Shaping a minibinder against CspD

The target is the cold shock-like protein CspD: MQTGIVKWFNNAKGFGFILPEGGGADIFAHYSSIDMGGYKTLKAGQAVSYETVNGPKGLHATNIHATDASSDGESTEVTDAATENQLTAD

The starting design is a helical minibinder of 68 residues: SFEYEMKLEAMKEILRDLKEEGLDIYDDAKREYDILADAVSSGASSSEIEAASKRAIDIIGRANEALN

This is the structural model for those sequences.
Amino acid sequence: MQTGIVKWFNNAKGFGFILPEGGGADIFAHYSSIDMGGYKTLKAGQAVSYETVNGPKGLHATNIHATDASSDGESTEVTDAATENQLTAD
Amino acid sequence: SFEYEMKLEAMKEILRDLKEEGLDIYDDAKREYDILADAVSSGASSSEIEAASKRAIDIIGRANEALN
Repeated sequence: MQTGIVKWFNNAKGFGFILPEGGGADIFAHYSSIDMGGYKTLKAGQAVSYETVNGPKGLHATNIHATDASSDGESTEVTDAATENQLTAD
Repeated sequence: SFEYEMKLEAMKEILRDLKEEGLDIYDDAKREYDILADAVSSGASSSEIEAASKRAIDIIGRANEALN
């Protein structure tokens, strides 16, 4: 099981991409792989859990579940997102 | 095993709609898509392909909002 954030999802075409929590390439997501009751769709910014499968056309997500319990959750105050020194800036 | 075939096909579908709608963002999205497709076909390193993929997916996501 892996987790990520939906980058975007096109409802008319039924696909989109997930940004993996651990980094790396974005993962293709098709609506048929959404494992939730009711209407199967995703939206940008939605937190999901999923599995990855190497298919004949590349890597894609399966067993996609929404894990975001709150779209209006209160922000926990974070005083500092330490912007790490990402490179030697000259 | 062509790892990016599904991603490229998906992005191409969106590009087709952008072109038909005549949206200004099409040129930028097409440019990033072409960079990714060229990187994949020429056998660039996986890190180069991943970077190009992220740029293409991001701009096509912005373009997708313009379609709606």

The site lies across CspD's strands, where the aromatic residues W8, F15, F17 and F28 are bordered by charged ones, including K7, K13, D26 and K57. The binder meets this surface with its first and third helices. All structures and binding effects described here are computed, not measured.

Each candidate makes a few swaps in the parent sequence, meaning the best design so far. Swaps always refer to the binder, and CspD's residues are marked as the target's.

The first candidate combines Y4E and M6E; relative to the parent sequence, predicted binding deteriorates. In the first helix, M6 rests against target F28, K57 and H60 and makes a backbone hydrogen bond with that lysine. Glutamate loses the histidine contact and the bond, while the loop swap Y4E removes only glancing contacts. A charge beside the target's aromatic ring is a plausible cause.

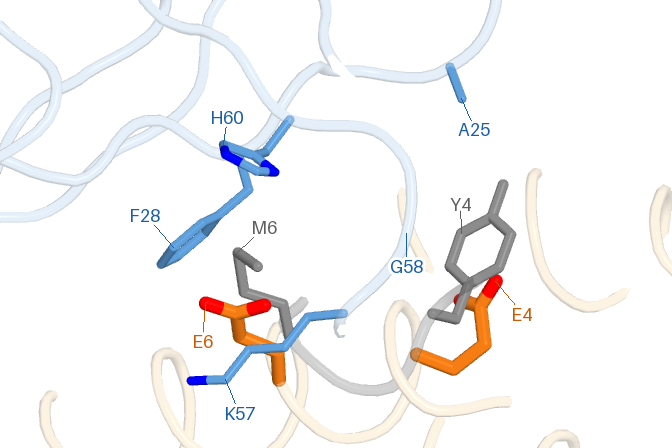
M6E and Y4E near target F28, K57 and H60, with old side chains in gray, new ones in orange and target residues in blue. In every panel, a dashed line is a polar contact in that particular model; only those that persist from model to model count as bonds in the text.

Here's what F2E, D24E, E50I and I60F do to this binder: they leave predicted affinity about the same. In the third helix, I50 still touches target A25 but gives up glutamate's hydrogen bond to its backbone, and F60 lies against target W8 as isoleucine did. The loop positions, 2 and 24, make little or no contact either way.

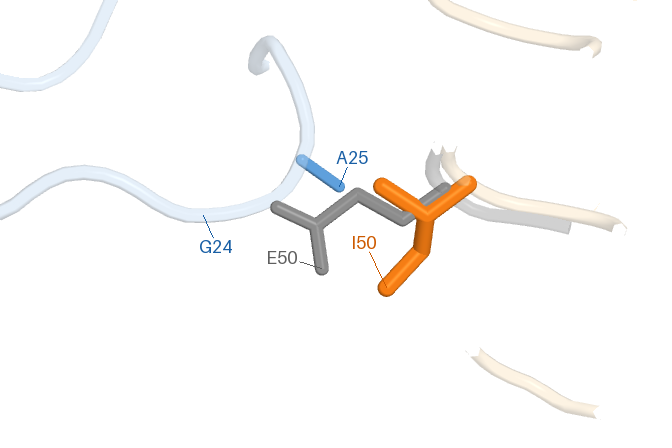
E50I beside target G24 and A25.

The pairing of K7E and E50M is roughly binding-neutral in the prediction. Binder position 7 stays against target F17 but loses its hydrogen bond to the backbone of target D26. Position 50 likewise keeps its packing and loses its bond to target A25. Neither bond appears essential.

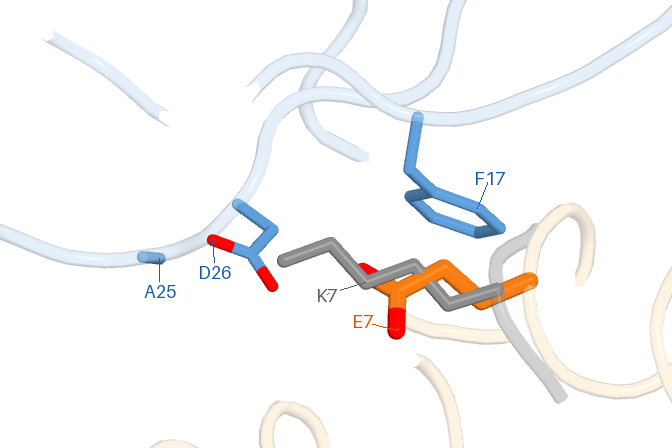
The binder's K7E swap near target F17, A25 and D26.

With I14F and I57H, predicted binding deteriorates sharply. In the parent sequence, I14 on the first helix meets target N10, K13 and F15, while I57 on the third meets target W8, F17 and D26. The candidate cannot be placed reliably, so its contacts are unknown. Rings may fit poorly where these isoleucines cover the aromatic surface, though either swap could be responsible.

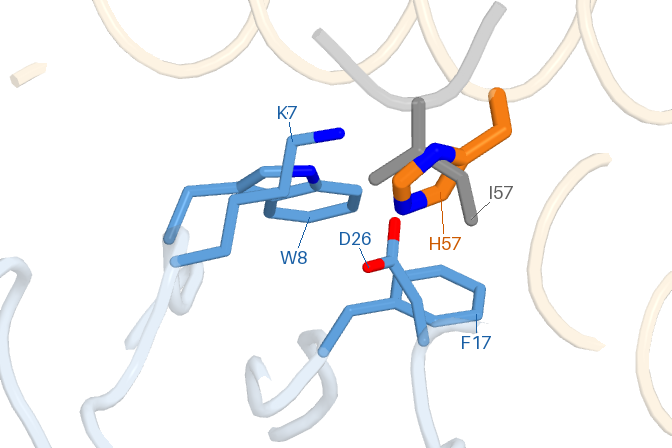
I57H with target K7, W8, F17 and D26.

Here's what M6E and I14Q do: they lower predicted affinity. E6 again loses target H60 and the backbone bond to target K57. Q14 touches target W8 and hydrogen-bonds to target N10, but leaves target K13 and F15. The new polar contact apparently cannot make up for replacing two hydrophobic side chains.

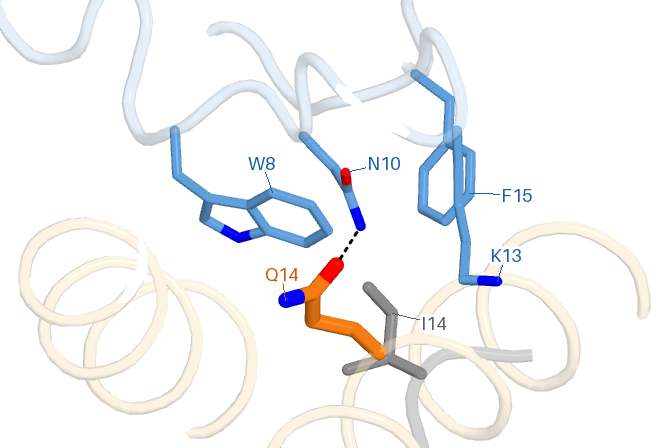
I14Q among target W8, N10, K13 and F15.

M6L with N68Q is a predicted gain for binding. Leucine preserves methionine's contacts with target F28, K57 and H60, including the backbone bond. At the binder's tail, where N68 had no stable partner, Q68 hydrogen-bonds to the backbone of target F9 and N11. Glutamine's extra reach and leucine's lower flexibility could each help. Both swaps enter the parent sequence.

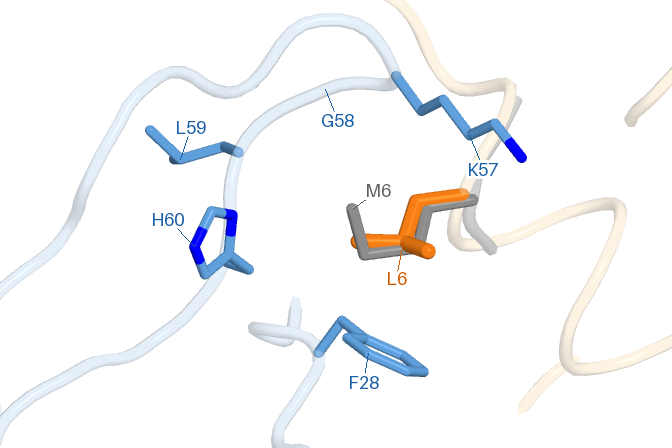
M6L beside target F28, K57 and H60.

Next come F2W and L6A; against the new parent sequence, computed binding weakens. Alanine retains target F28 and K57 but no longer reaches target H60, and binder E9 loses its salt bridge to target K57. W2 only grazes target K57 and G58, so bulk added in the loop probably does little to replace the packing removed from the helix.

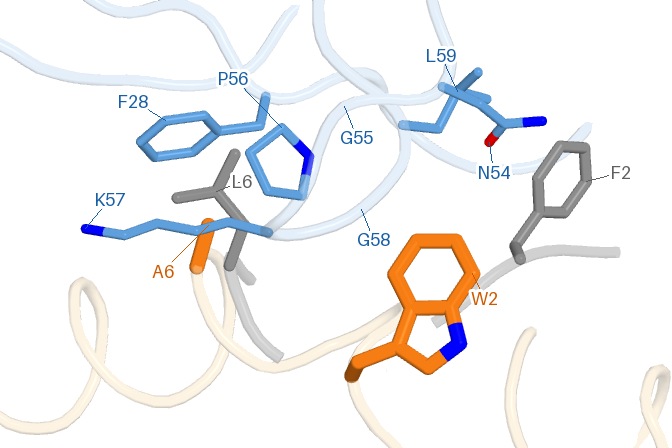
L6A and F2W near target F28, P56, K57 and G58.

Here's what F2V, I14D, D17Y and K54N do together: they lower predicted affinity greatly. No dependable bound arrangement emerges. The swaps remove the charges behind the salt bridges from binder D17 to target K13 and from binder K54 to target D26. They also put a carboxylate where I14 covered target W8 and F15. That is likely to be costly, although its share cannot be separated.

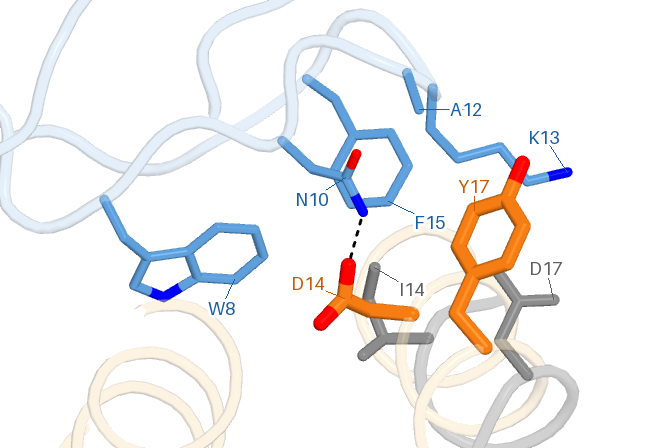
I14D and D17Y with target W8, N10, K13 and F15.

K7R plus E13Q is a loss for modelled binding. Arginine reproduces lysine's contacts with target F17 and the backbone of target D26. Farther along the first helix, Q13 still touches target K13 but loses both the salt bridge to it and the packing against target F15. That makes position 13 the likelier source of the loss.

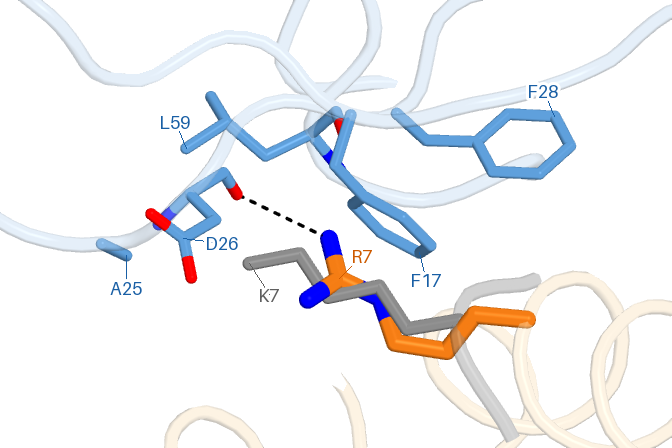
The binder's K7R swap near target F17, D26 and F28.

With F2N and E5A, predicted binding improves on the parent sequence. F2 had no lasting contact, and N2 just brushes target P56, K57 and G58. A5 stays against target K57, without the backbone bond that E5 shows in the parent sequence. These contacts do not explain the gain. Both swaps are carried forward.

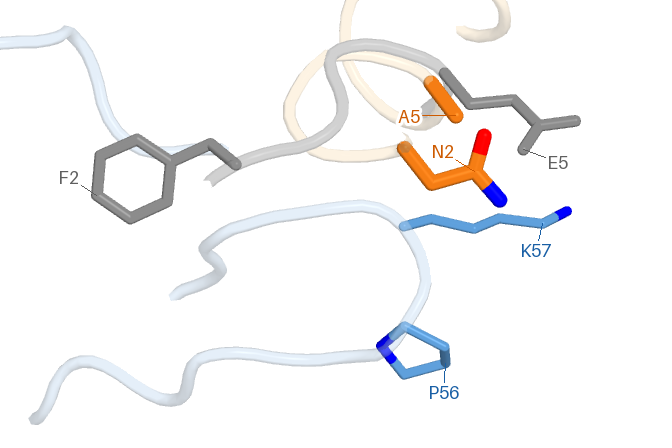
F2N and E5A near target P56 and K57, with the old binder laid onto the new pose.

Here's what E13D and G61L do: they cut predicted affinity steeply. The shorter D13 keeps the salt bridge to target K13 but loses target F15. In the third helix, leucine now presses against target W8, which glycine only skimmed. More contact need not mean a better fit, and the tryptophan may need the room that glycine leaves.

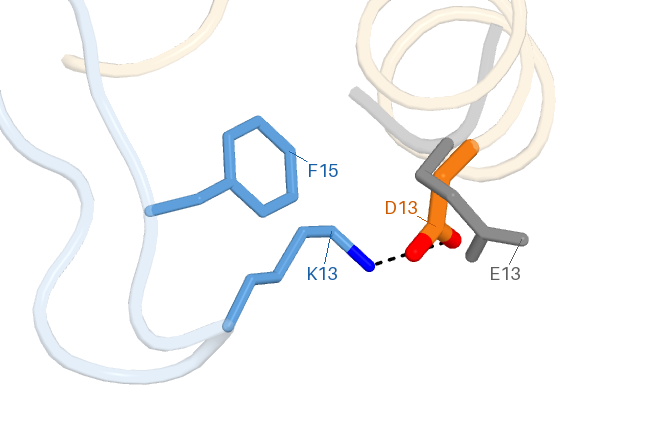
E13D beside target K13 and F15.

L6F with G61K is a large predicted loss for binding. F6 keeps leucine's partners and adds target G58 and H60. K61 lies against target W8 and K7, while binder Q68 loses its hydrogen bonds to target N11. This again suggests that a side chain at position 61 gets in the way, though the bulkier F6 may contribute.

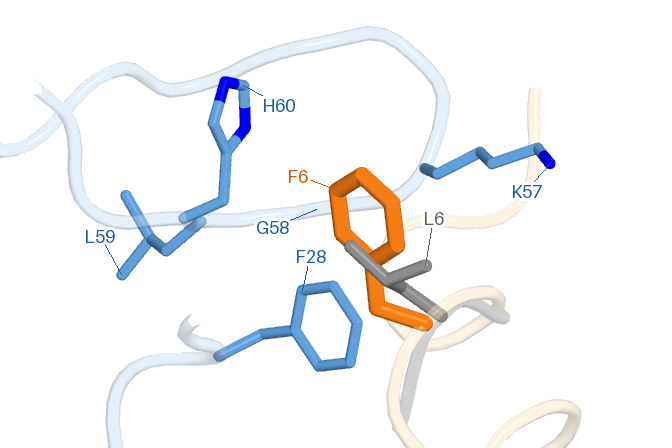
L6F among target F28, K57, G58 and H60.

For N2Q and E9N, computed binding stays about level with the parent sequence. Q2 skims the same target loop as N2. N9 gives up the salt bridge to target K57, while binder L6 picks up contact with target H60. The salt bridge seems dispensable, as charge pairs often are when water competes for them.

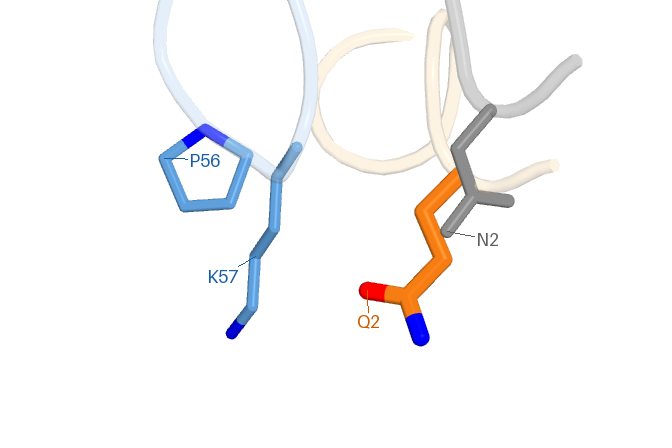
N2Q near target P56 and K57.

Here's what L6R, E13L, K54I and N64D do: they reduce expected affinity. R6 keeps leucine's contacts but brings a positive charge near target K57. L13 loses target F15 and the salt bridge to target K13, and I54 loses its salt bridge to target D26 and hydrogen bond to target G24. D64 holds target N10 but lets go of target W8 and F9. The cost may be spread over several swaps.

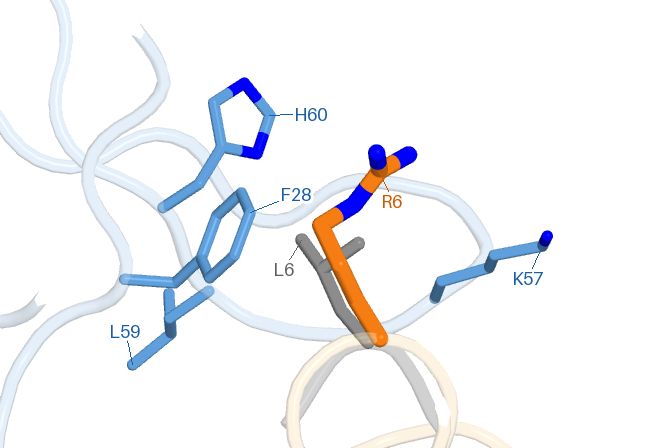
L6R beside target F28, K57 and H60.

The set E20R, D24E, D27P and I60V is a gain for predicted binding. Only position 60 has a steady target contact, with the smaller valine still against target W8. Elsewhere, binder L6 gains packing with target H60, and binder K54 with target D26. The other swaps, including the proline in the second helix, might adjust the binder's shape, but the contacts leave the cause open. All four join the parent sequence.

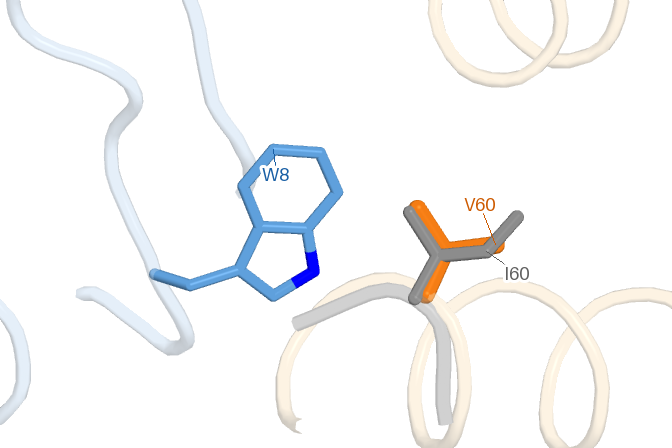
I60V next to target W8.

With I57V and N64I, both in the third helix, modelled binding deteriorates severely. V57 retains isoleucine's partners and also touches target K7. I64 remains against target W8 and N10, but its hydrocarbon side chain cannot make asparagine's hydrogen bonds to target N10 and the backbone of target F9. Losing them is a plausible cause, as is looser packing by valine.

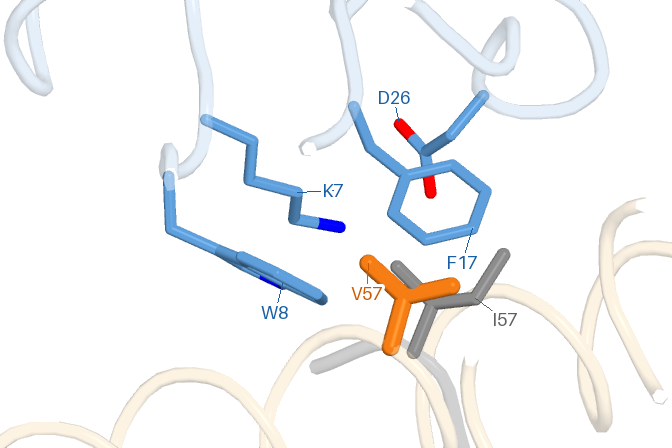
I57V among target K7, W8, F17 and D26.

Here's what E9Y and A10M do: they lower predicted affinity by a wide margin. Y9 loses glutamate's hold on target K57. A10 sat against target F15, F17 and F28, and methionine, despite its size, loses target F17. Since the earlier E9N candidate shed the same salt bridge with little effect, crowding at position 10 is the more likely explanation.

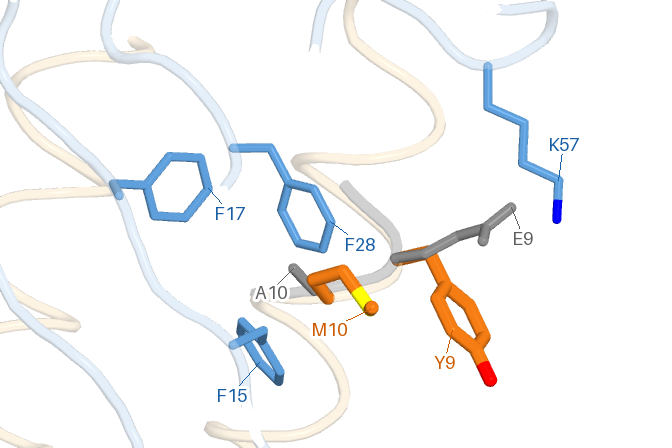
A10M and E9Y with target F15, F17, F28 and K57.

The combination of L6V, I14W, D58W and Q68L is a heavy loss for computed binding, and its placement on the target is too uncertain to read. It shortens the side chain facing target F28 and H60 and enlarges the one facing target W8 and F15. It also removes the acid paired with target K7 and the amide that reached target F9 and N11. Any of these could matter.

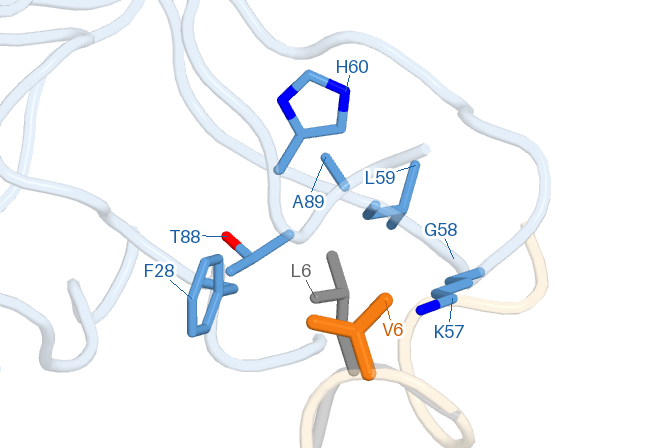
L6V near target F28, K57 and H60, with the candidate laid onto the earlier design's pose.

The best design overall carries F2N, E5A, M6L, E20R, D24E, D27P, I60V and N68Q. It is predicted to bind far better than the starting design, and its interface is modelled with confidence.

Its sequence is: SNEYALKLEAMKEILRDLKREGLEIYPDAKREYDILADAVSSGASSSEIEAASKRAIDIVGRANEALQ

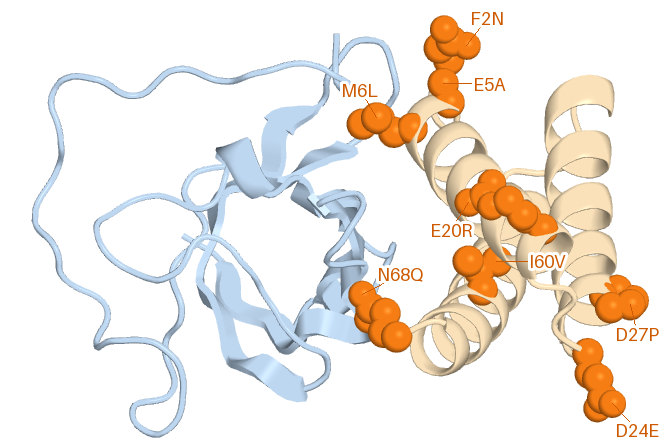
The final complex, with the target in pale blue, the binder in pale orange and side chains that differ from the start as orange spheres.

What CspD wants, according to these predictions, is close hydrophobic coverage of its aromatic face. The binder's L6 meets target F28 and H60, its small A10 sits against target F15, F17 and F28, and its I14, I57 and V60 gather around target W8. Because swaps always came in groups, each preference is an inference, but the pattern favors leucine at 6, alanine at 10, isoleucine at 14 and 57, and glycine at 61.

Around that center, the predictions favor polar side chains with enough reach. Binder E13 pairs with target K13 while touching target F15, and the amides of binder N64 and Q68 hydrogen-bond along target F9 to N11. The best design also keeps salt bridges from its D17, K54 and D58 to target K13, D26 and K7, respectively. Binder positions 2, 9 and 50 look more forgiving, and position 60 accepts several hydrophobic sizes.

The changes to avoid in the binder, on the same computed evidence, are charge or a marked size change at 6, added bulk at 10 or 61, polar or aromatic replacements at 14, and swaps that strip position 13 of its packing or position 64 of its hydrogen bonds.